Recognition of a Sphingomonadaceae BLUF protein by a two-helix minibinder

The target was a BLUF domain-containing protein from Sphingomonadaceae, with the sequence: MYLRLVYISTMRRPLDEAECTQILAASRRNNGADGITGLLVAGGNRFLQLLEGPAAVVERCFHRIGRDPRHFAVVTLDRRETSERQCPDWAMGFLPGGCAADGASLGEIVEALVGPIADKNLKAQFTGFAQIQSAA

The starting design was a minibinder of 72 residues: SKKRRIRRLKRRLKRMKRKIKKQIRKAGERLRKSGGKEFEEFNREMRKLDKQMDEALDLDEELMRMIEELEQ

Predicted complex (target, then binder):
């Protein structure tokens, strides 16, 4: 049985590219070791994140995130228990919003990242978030 | 006293955060129900909250400063 969480977070301060890269690297190490897969999209001082994996592990991860003093406000947008994963082969991926350093838009990169996801509503949440962050 | 004022401000900040988080949850629920198609409305709702969020973050920073001064 897997747990899938989608949440949005507001950070206390805007993060620069180096800080975003550091956070993503730590997330990949910790979540990979725990069997958590998912997607992180960052824009300004806000993140939209999908976490998916064994329920106990996802709950521990989410609790740890909620205790991180860098987060000012964390809001769960969707919580589902499921028998199958939507992101079975992913570790955490991200694109810093407003920091498309290689010329690709946030929308283009997110579209590629969500391509394997079968759930159309889940894909639309992330592509929509990316479009909003790119326009800001 | 300064300690009493800090307690009041902490309580106020907690209420501001709770109100903001409730509005974010409602906006996210609408976006989810639309299958993500109403991203412009979600953005407008989040932008309406930007001022409230900025006020809460300013209060948080001032509160941290007051606590530091008290501990000197």
């Amino acid at each position: 049985m897997y747990l899938r969480l989608v949440y949005i977070s507001t950070m206390r301060r805007p993060l620069d590219e180096a800080e975003c890269t550091q956070i993503l690297a730590a997330s990949r190490r910790n979540n990979g070791a725990d069997g958590i897969t998912g997607l992180l999209v960052a824009g300004g001082n806000r993140f939209l994140q999908l976490l998916e994996g064994p329920a106990a592990v996802v709950e521990r991860c989410f609790h740890r995130i909620g205790r991180d003093p860098r987060h000012f406000a964390v809001v769960t947008l969707d919580r589902r228990e499921t028998s199958e994963r939507q992101c079975p082969d992913w570790a955490m991926g991200f694109l810093p919003g407003g920091c498309a350093a290689d010329g690709a838009s946030l929308g283009e990169i997110v579209e590629a990242l969500v391509g394997p996801i079968a759930d159309k509503n889940l894909k639309a949440q992330f592509t929509g978030f990316a479009q909003i962050q790119s326009a800001a | 006293s300064k300690k009493r004022r800090i307690r009041r401000l902490k309580r106020r900040l907690k209420r501001m955060k709770r109100k903001i988080k409730k509005q974010i949850r409602k906006a996210g629920e609408r976006l989810r129900k639309s299958g993500g198609k109403e991203f412009e409305e979600f953005n407008r709702e989040m932008r309406k909250l930007d001022k409230q969020m900025d006020e809460a973050l300013d209060l948080d920073e001032e509160l941290m400063r007051m606590i530091e001064e008290l501990e000197q």

Every structure and effect described here came from a model's prediction of the interface, and none was measured.

The binder laid two helices across the target's strands and a neighboring helix. Its Leu13, Lys17, Met53, Ala56, Leu57 and Asp60 gathered around target Phe72, while its Lys21 and Ile24 rested on target Val75. Binder Asp50 and Asp60 formed salt bridges with target Arg46 and Arg12, respectively, and binder Phe39, Phe42 and Asn43 met the target helix at Gln131 and Ile132. Each mutant was compared with the template, the best design up to that point.

1. The first mutant changed phenylalanine 39 to leucine, methionine 53 to histidine and leucine 57 to isoleucine. Phe39 had touched target Gln131, Met53 had touched target Thr10 and Phe72, and Leu57 had also met Phe72. The combination was disfavored by the calculation and was set aside. No reliable pose emerged. A polar ring and a differently branched side chain may have fitted Phe72 poorly, but the three effects could not be separated.

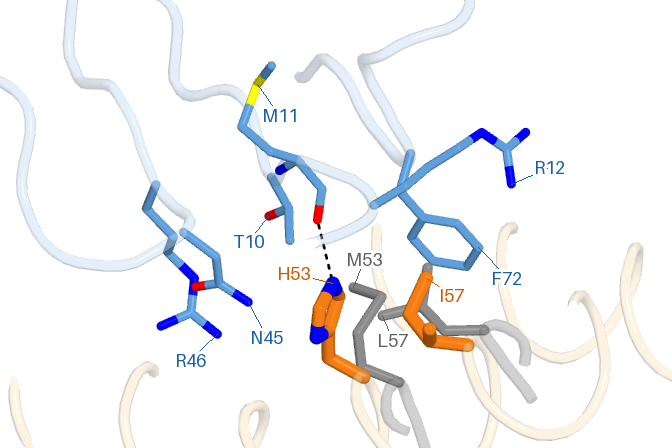
Methionine 53 to histidine and leucine 57 to isoleucine near target Thr10, Arg12 and Phe72, with old side chains gray, new ones orange and target residues blue. Dashes in these pictures mark polar contacts in a single prediction; only those that persist from model to model count as bonds in the text.

2. The next substitution was glycine 28 to threonine, at a first-helix position that only grazed target Leu77. Predicted affinity increased greatly, and this mutant became the template. Thr28 packed against Leu77, as did binder Ile24, and binder Phe39 gained target Ala124 and Thr127, although some contacts with target Ala73, Asp78 and Ile132 were lost. Glycine has no side chain, so threonine probably filled a gap beside the hydrophobic leucine.

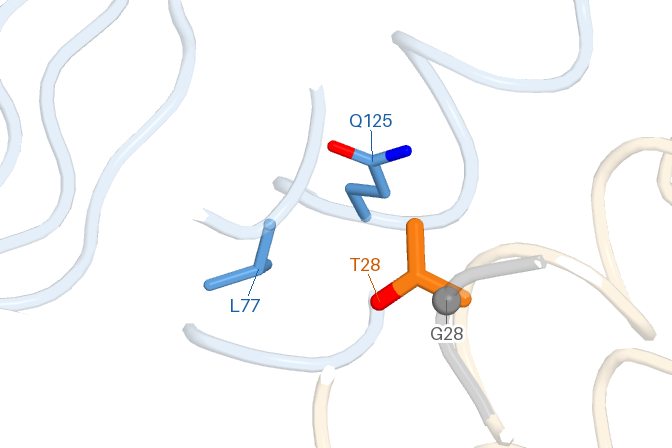
Glycine 28 to threonine beside target Leu77 and Gln125, with the old binder laid onto the new pose.

3. Changing glutamate 29 to lysine reversed the charge of a residue that formed a salt bridge with target Arg80. Predicted affinity was essentially unchanged, and the template stood. Lys29 found no lasting partner on the target. The bridge apparently contributed little, as is common for ion pairs that compete with water.

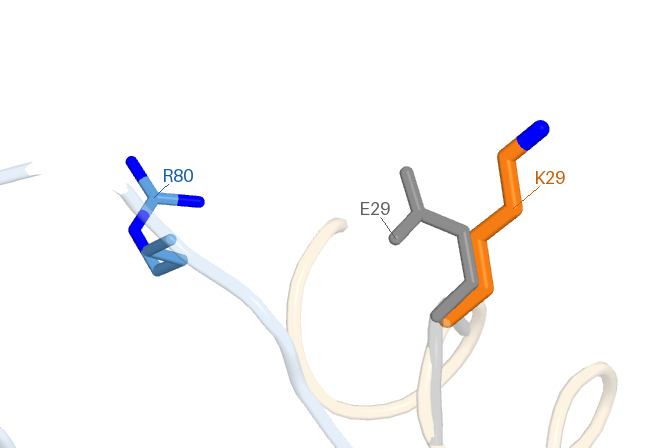
Glutamate 29 to lysine near target Arg80.

4. This mutant changed arginine 32 to threonine. The arginine had lain against target Asn121 and Arg80, despite sharing the latter's positive charge. The mutant was predicted to bind far more weakly, so Arg32 stayed. The model could not place the binder with confidence. Packing by the long arginine side chain may have outweighed the repulsion, and threonine is also less suited to a helix.

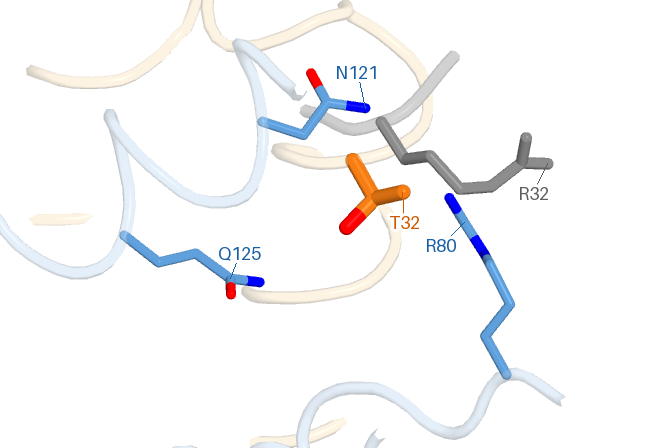
Arginine 32 to threonine near target Arg80, Asn121 and Gln125.

5. Three substitutions came together: lysine 10 to glutamate, asparagine 43 to histidine and glutamate 61 to histidine. Asn43 had made a hydrogen bond to target Gln131, and the other two had no persistent target contact. Predicted affinity was higher, and all three entered the template. His43 kept the Gln131 bond, lay against target Gly128 and hydrogen-bonded to the target backbone at Ala124 and Gly128. His61 bonded to the backbone of target Arg12, while Glu10 remained unengaged. Binder Ile24 and Phe39 gave up the packing they had gained in mutant 2. The new backbone bonds offered a plausible explanation, but no single substitution could be credited.

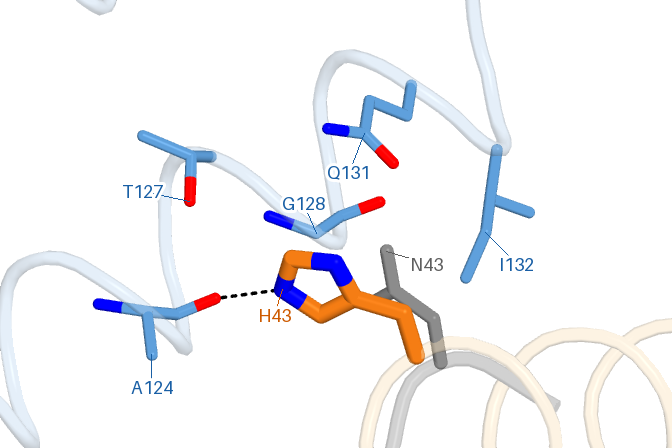
Asparagine 43 to histidine beside target Ala124, Gly128 and Gln131.

6. Near the binder's amino terminus, lysine 2 to leucine replaced a residue with no stable target contact. The calculation was indifferent, and the template was retained. Leu2 did not engage the target either, which probably explained the result. A backbone hydrogen bond appeared between binder Arg32 and target Asn121, without evident benefit.

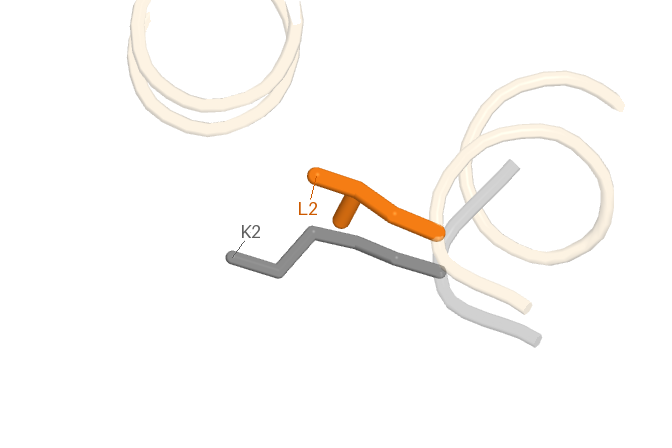
Lysine 2 to leucine, with no target residue close enough to be drawn.

7. The next mutant combined phenylalanine 39 to tryptophan, aspartate 60 to glutamine and methionine 64 to phenylalanine. Phe39 and Met64 had only brushed target Ala124 and Arg13, respectively, whereas Asp60 had paired with target Arg12 and touched target Phe72. By the model, this mutant was much less likely to bind, and it was dropped. Its pose was uncertain. Loss of the salt bridge or crowding by the larger rings could have been responsible.

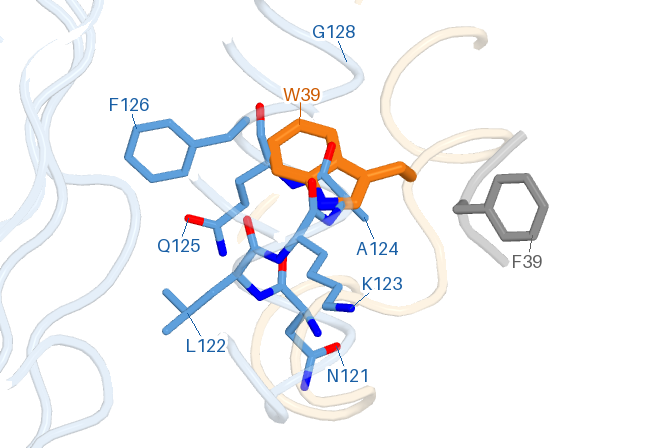
Phenylalanine 39 to tryptophan near target Asn121, Ala124 and Gln125, with the mutant laid onto the template's pose.

8. Lysine 21 to leucine was joined by leucine 31 to isoleucine and aspartate 54 to isoleucine. Lys21 had rested on target Val75, Leu31 had met target Asn121 and Ala124, and Asp54 had formed a salt bridge with target Arg46. Predicted affinity decreased sharply, leaving the template in place. The model gave no dependable pose. Replacing an acid beside Arg46 with a hydrocarbon was one possible cause, and placing two beta-branched residues in helices was another.

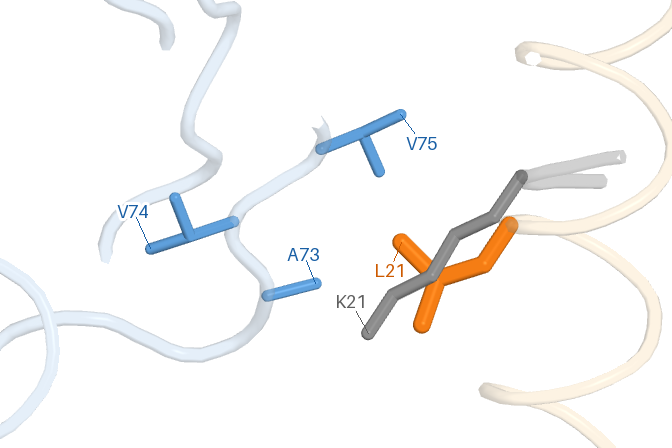
Lysine 21 to leucine beside target Ala73, Val74 and Val75.

9. This mutant changed lysine 21, glycine 36 and aspartate 50 to alanine. Lys21 had touched target Val75, and Gly36, in the binder's loop, had just reached target Lys120 and Asn121. Asp50 had engaged target Arg46, Ile132 and Gln133. Predicted affinity stayed about level, and none of the substitutions was kept. Ala21 still met Val75, and Ala36 settled against Lys120 and Asn121. Ala50 retained the Ile132 packing and a backbone bond to Arg46, but lost the salt bridge and the hydrogen bond to Gln133. Either those interactions mattered little, or gains such as a bridge from binder Arg32 to target Asp78 offset their loss.

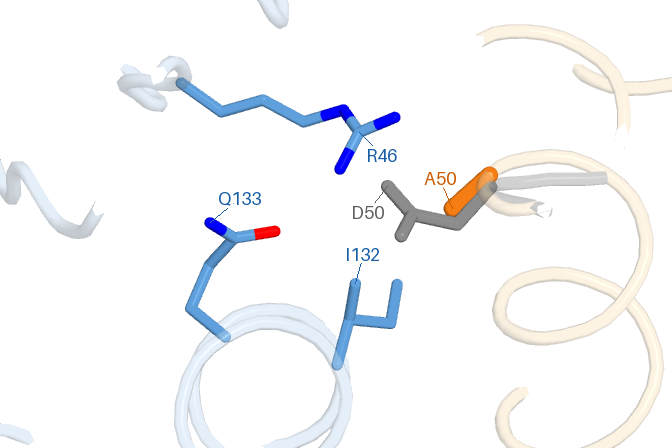
Aspartate 50 to alanine near target Arg46, Ile132 and Gln133.

10. Histidine 43 to leucine replaced the side chain that hydrogen-bonded to target Ala124, Gly128 and Gln131. The mutant was predicted to bind about as tightly as the template, which kept its histidine. Leu43 packed against target Gly128, Gln131 and Ile132, while binder Thr28 and Phe39 picked up target Gln125 and Ala124, respectively. Nonpolar packing apparently could stand in for hydrogen bonds on this face of the target helix.

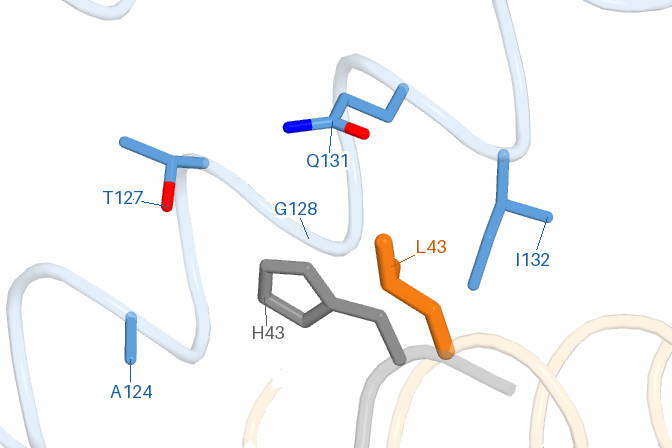
Histidine 43 to leucine beside target Gly128, Gln131 and Ile132.

11. The substitution of leucine 57 to tyrosine altered a residue seated against target Arg12 and Phe72. It was strongly disfavored by the calculation and was not carried forward. No trustworthy pose was obtained, but the simplest inference was that the long, rigid phenol did not fit the space that leucine occupied.

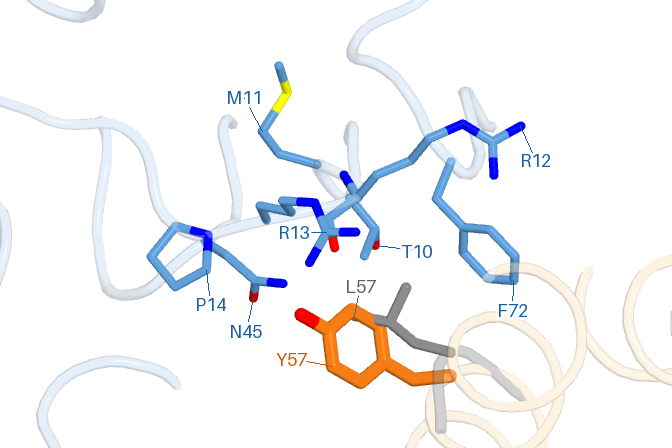
Leucine 57 to tyrosine near target Arg12, Asn45 and Phe72, with the mutant laid onto the template's pose.

12. Threonine 28 to asparagine changed the side chain lying against target Leu77. Predicted affinity was lower, and Thr28 remained. Asn28 hydrogen-bonded to the Leu77 backbone and to target Gln125 in place of that packing. Farther away, binder Arg47 lost target Ile132, and binder Asp50 lost target Gln133. Threonine's methyl group probably suited this site better than an amide, which must shed water to make its bonds.

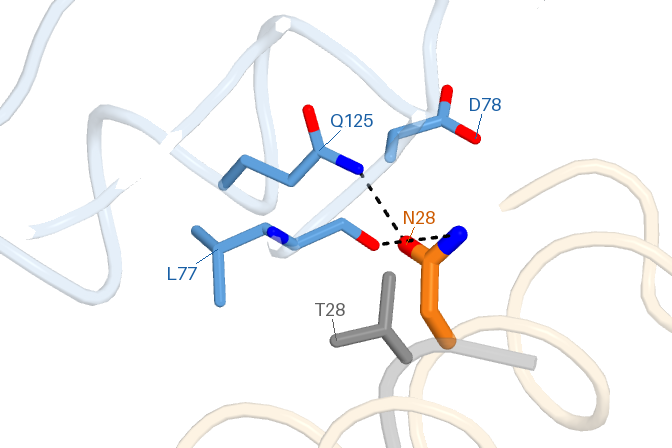
Threonine 28 to asparagine near target Leu77, Asp78 and Gln125.

13. Changing leucine 57 to glycine removed the side chain that met target Arg12 and Phe72. The mutant was predicted to bind more weakly and was discarded. Gly57 scarcely reached Phe72, and contacts shifted elsewhere, with binder Ile24 moving from target Val75 to Leu77. Glycine probably left a cavity and loosened the helix. Taken with the tyrosine mutant, this suggested a site sized for leucine.

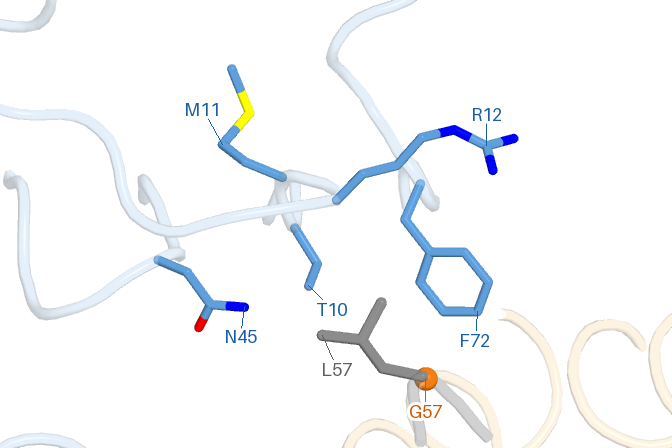
Leucine 57 to glycine near target Thr10, Arg12 and Phe72.

14. Phenylalanine 39 to arginine was combined with alanine 56 to serine and aspartate 60 to threonine. Phe39 had lightly touched target Ala124. Ala56 and Asp60 had both bordered target Phe72, and Asp60 had also bridged to target Arg12. Predicted affinity was much lower, and the template was unchanged. The binding geometry was unresolved. Like mutant 7, this one replaced both Phe39 and Asp60, so the lost bridge remained a plausible but unisolated cause.

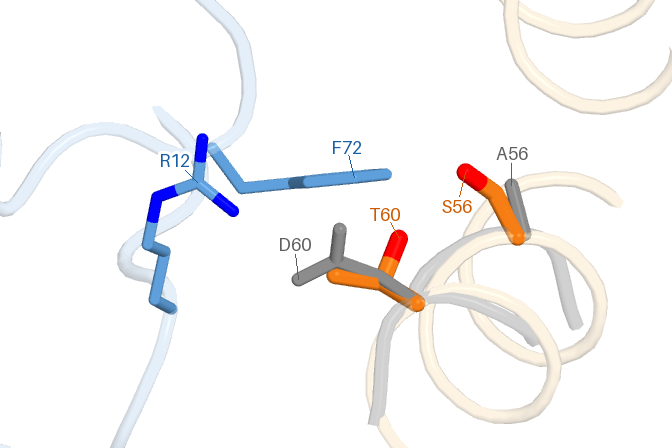
Aspartate 60 to threonine and alanine 56 to serine near target Arg12 and Phe72, with the mutant laid onto the template's pose.

15. Isoleucine 24 to methionine put a flexible chain where a branched one had contacted target Val75. The model rated the mutant about equally likely to bind, and Ile24 was retained. Met24 spanned target Val75 and Leu77, and binder His43 added packing with target Gln131. Either hydrophobic side chain seemed adequate on this strand.

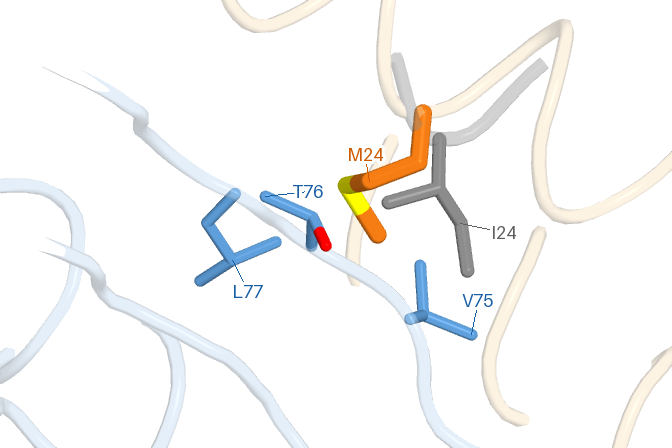
Isoleucine 24 to methionine beside target Val75, Thr76 and Leu77.

16. Lysine 21 to alanine, made alone, shortened a residue resting on target Val75. Predicted affinity showed no clear change, and the template held. Ala21 preserved the contact, and binder Ile24 reached target Leu77. As mutant 9 had suggested, the length and charge of the lysine appeared dispensable.

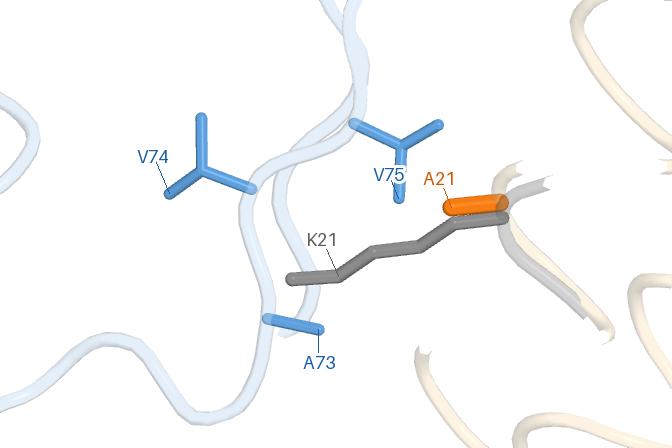
Lysine 21 to alanine beside target Ala73, Val74 and Val75.

The best design was mutant 5, whose predicted affinity was far higher than that of the starting design and whose interface was modelled with confidence. It carried glycine 28 to threonine, lysine 10 to glutamate, asparagine 43 to histidine and glutamate 61 to histidine.

Its sequence was: SKKRRIRRLERRLKRMKRKIKKQIRKATERLRKSGGKEFEEFHREMRKLDKQMDEALDLDHELMRMIEELEQ

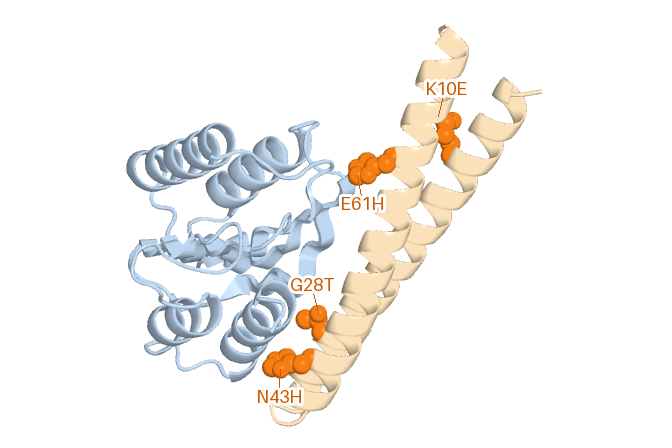
The whole final complex, with the target pale blue, the binder pale orange and the side chains that differ from the start as orange spheres.

The predictions most clearly favored three binder residues: a compact threonine at 28 against target Leu77, a medium-sized hydrophobic leucine at 57 against target Arg12 and Phe72, and a long arginine at 32 beside target Arg80. Binder Leu13, Lys17, Met53 and Ala56 helped enclose Phe72. Histidines at 43 and 61, bonding to the target backbone, were favored as part of a group with binder Glu10, although leucine served about as well at 43. Acids at binder positions 54 and 60, facing target Arg46 and Arg12, seemed worth keeping, as did binder Phe39, but that evidence came only from combined substitutions.

Binder positions 2, 21, 24 and 29 each tolerated a single substitution, so a visible contact was not always an important one. The predictions disfavored glycine or asparagine at 28, threonine at 32, and either tyrosine or glycine at 57. Overall, they favored side chains that closely fitted the target's Phe72 and Leu77, and added hydrogen bonds beside Leu77 did not make up for lost packing.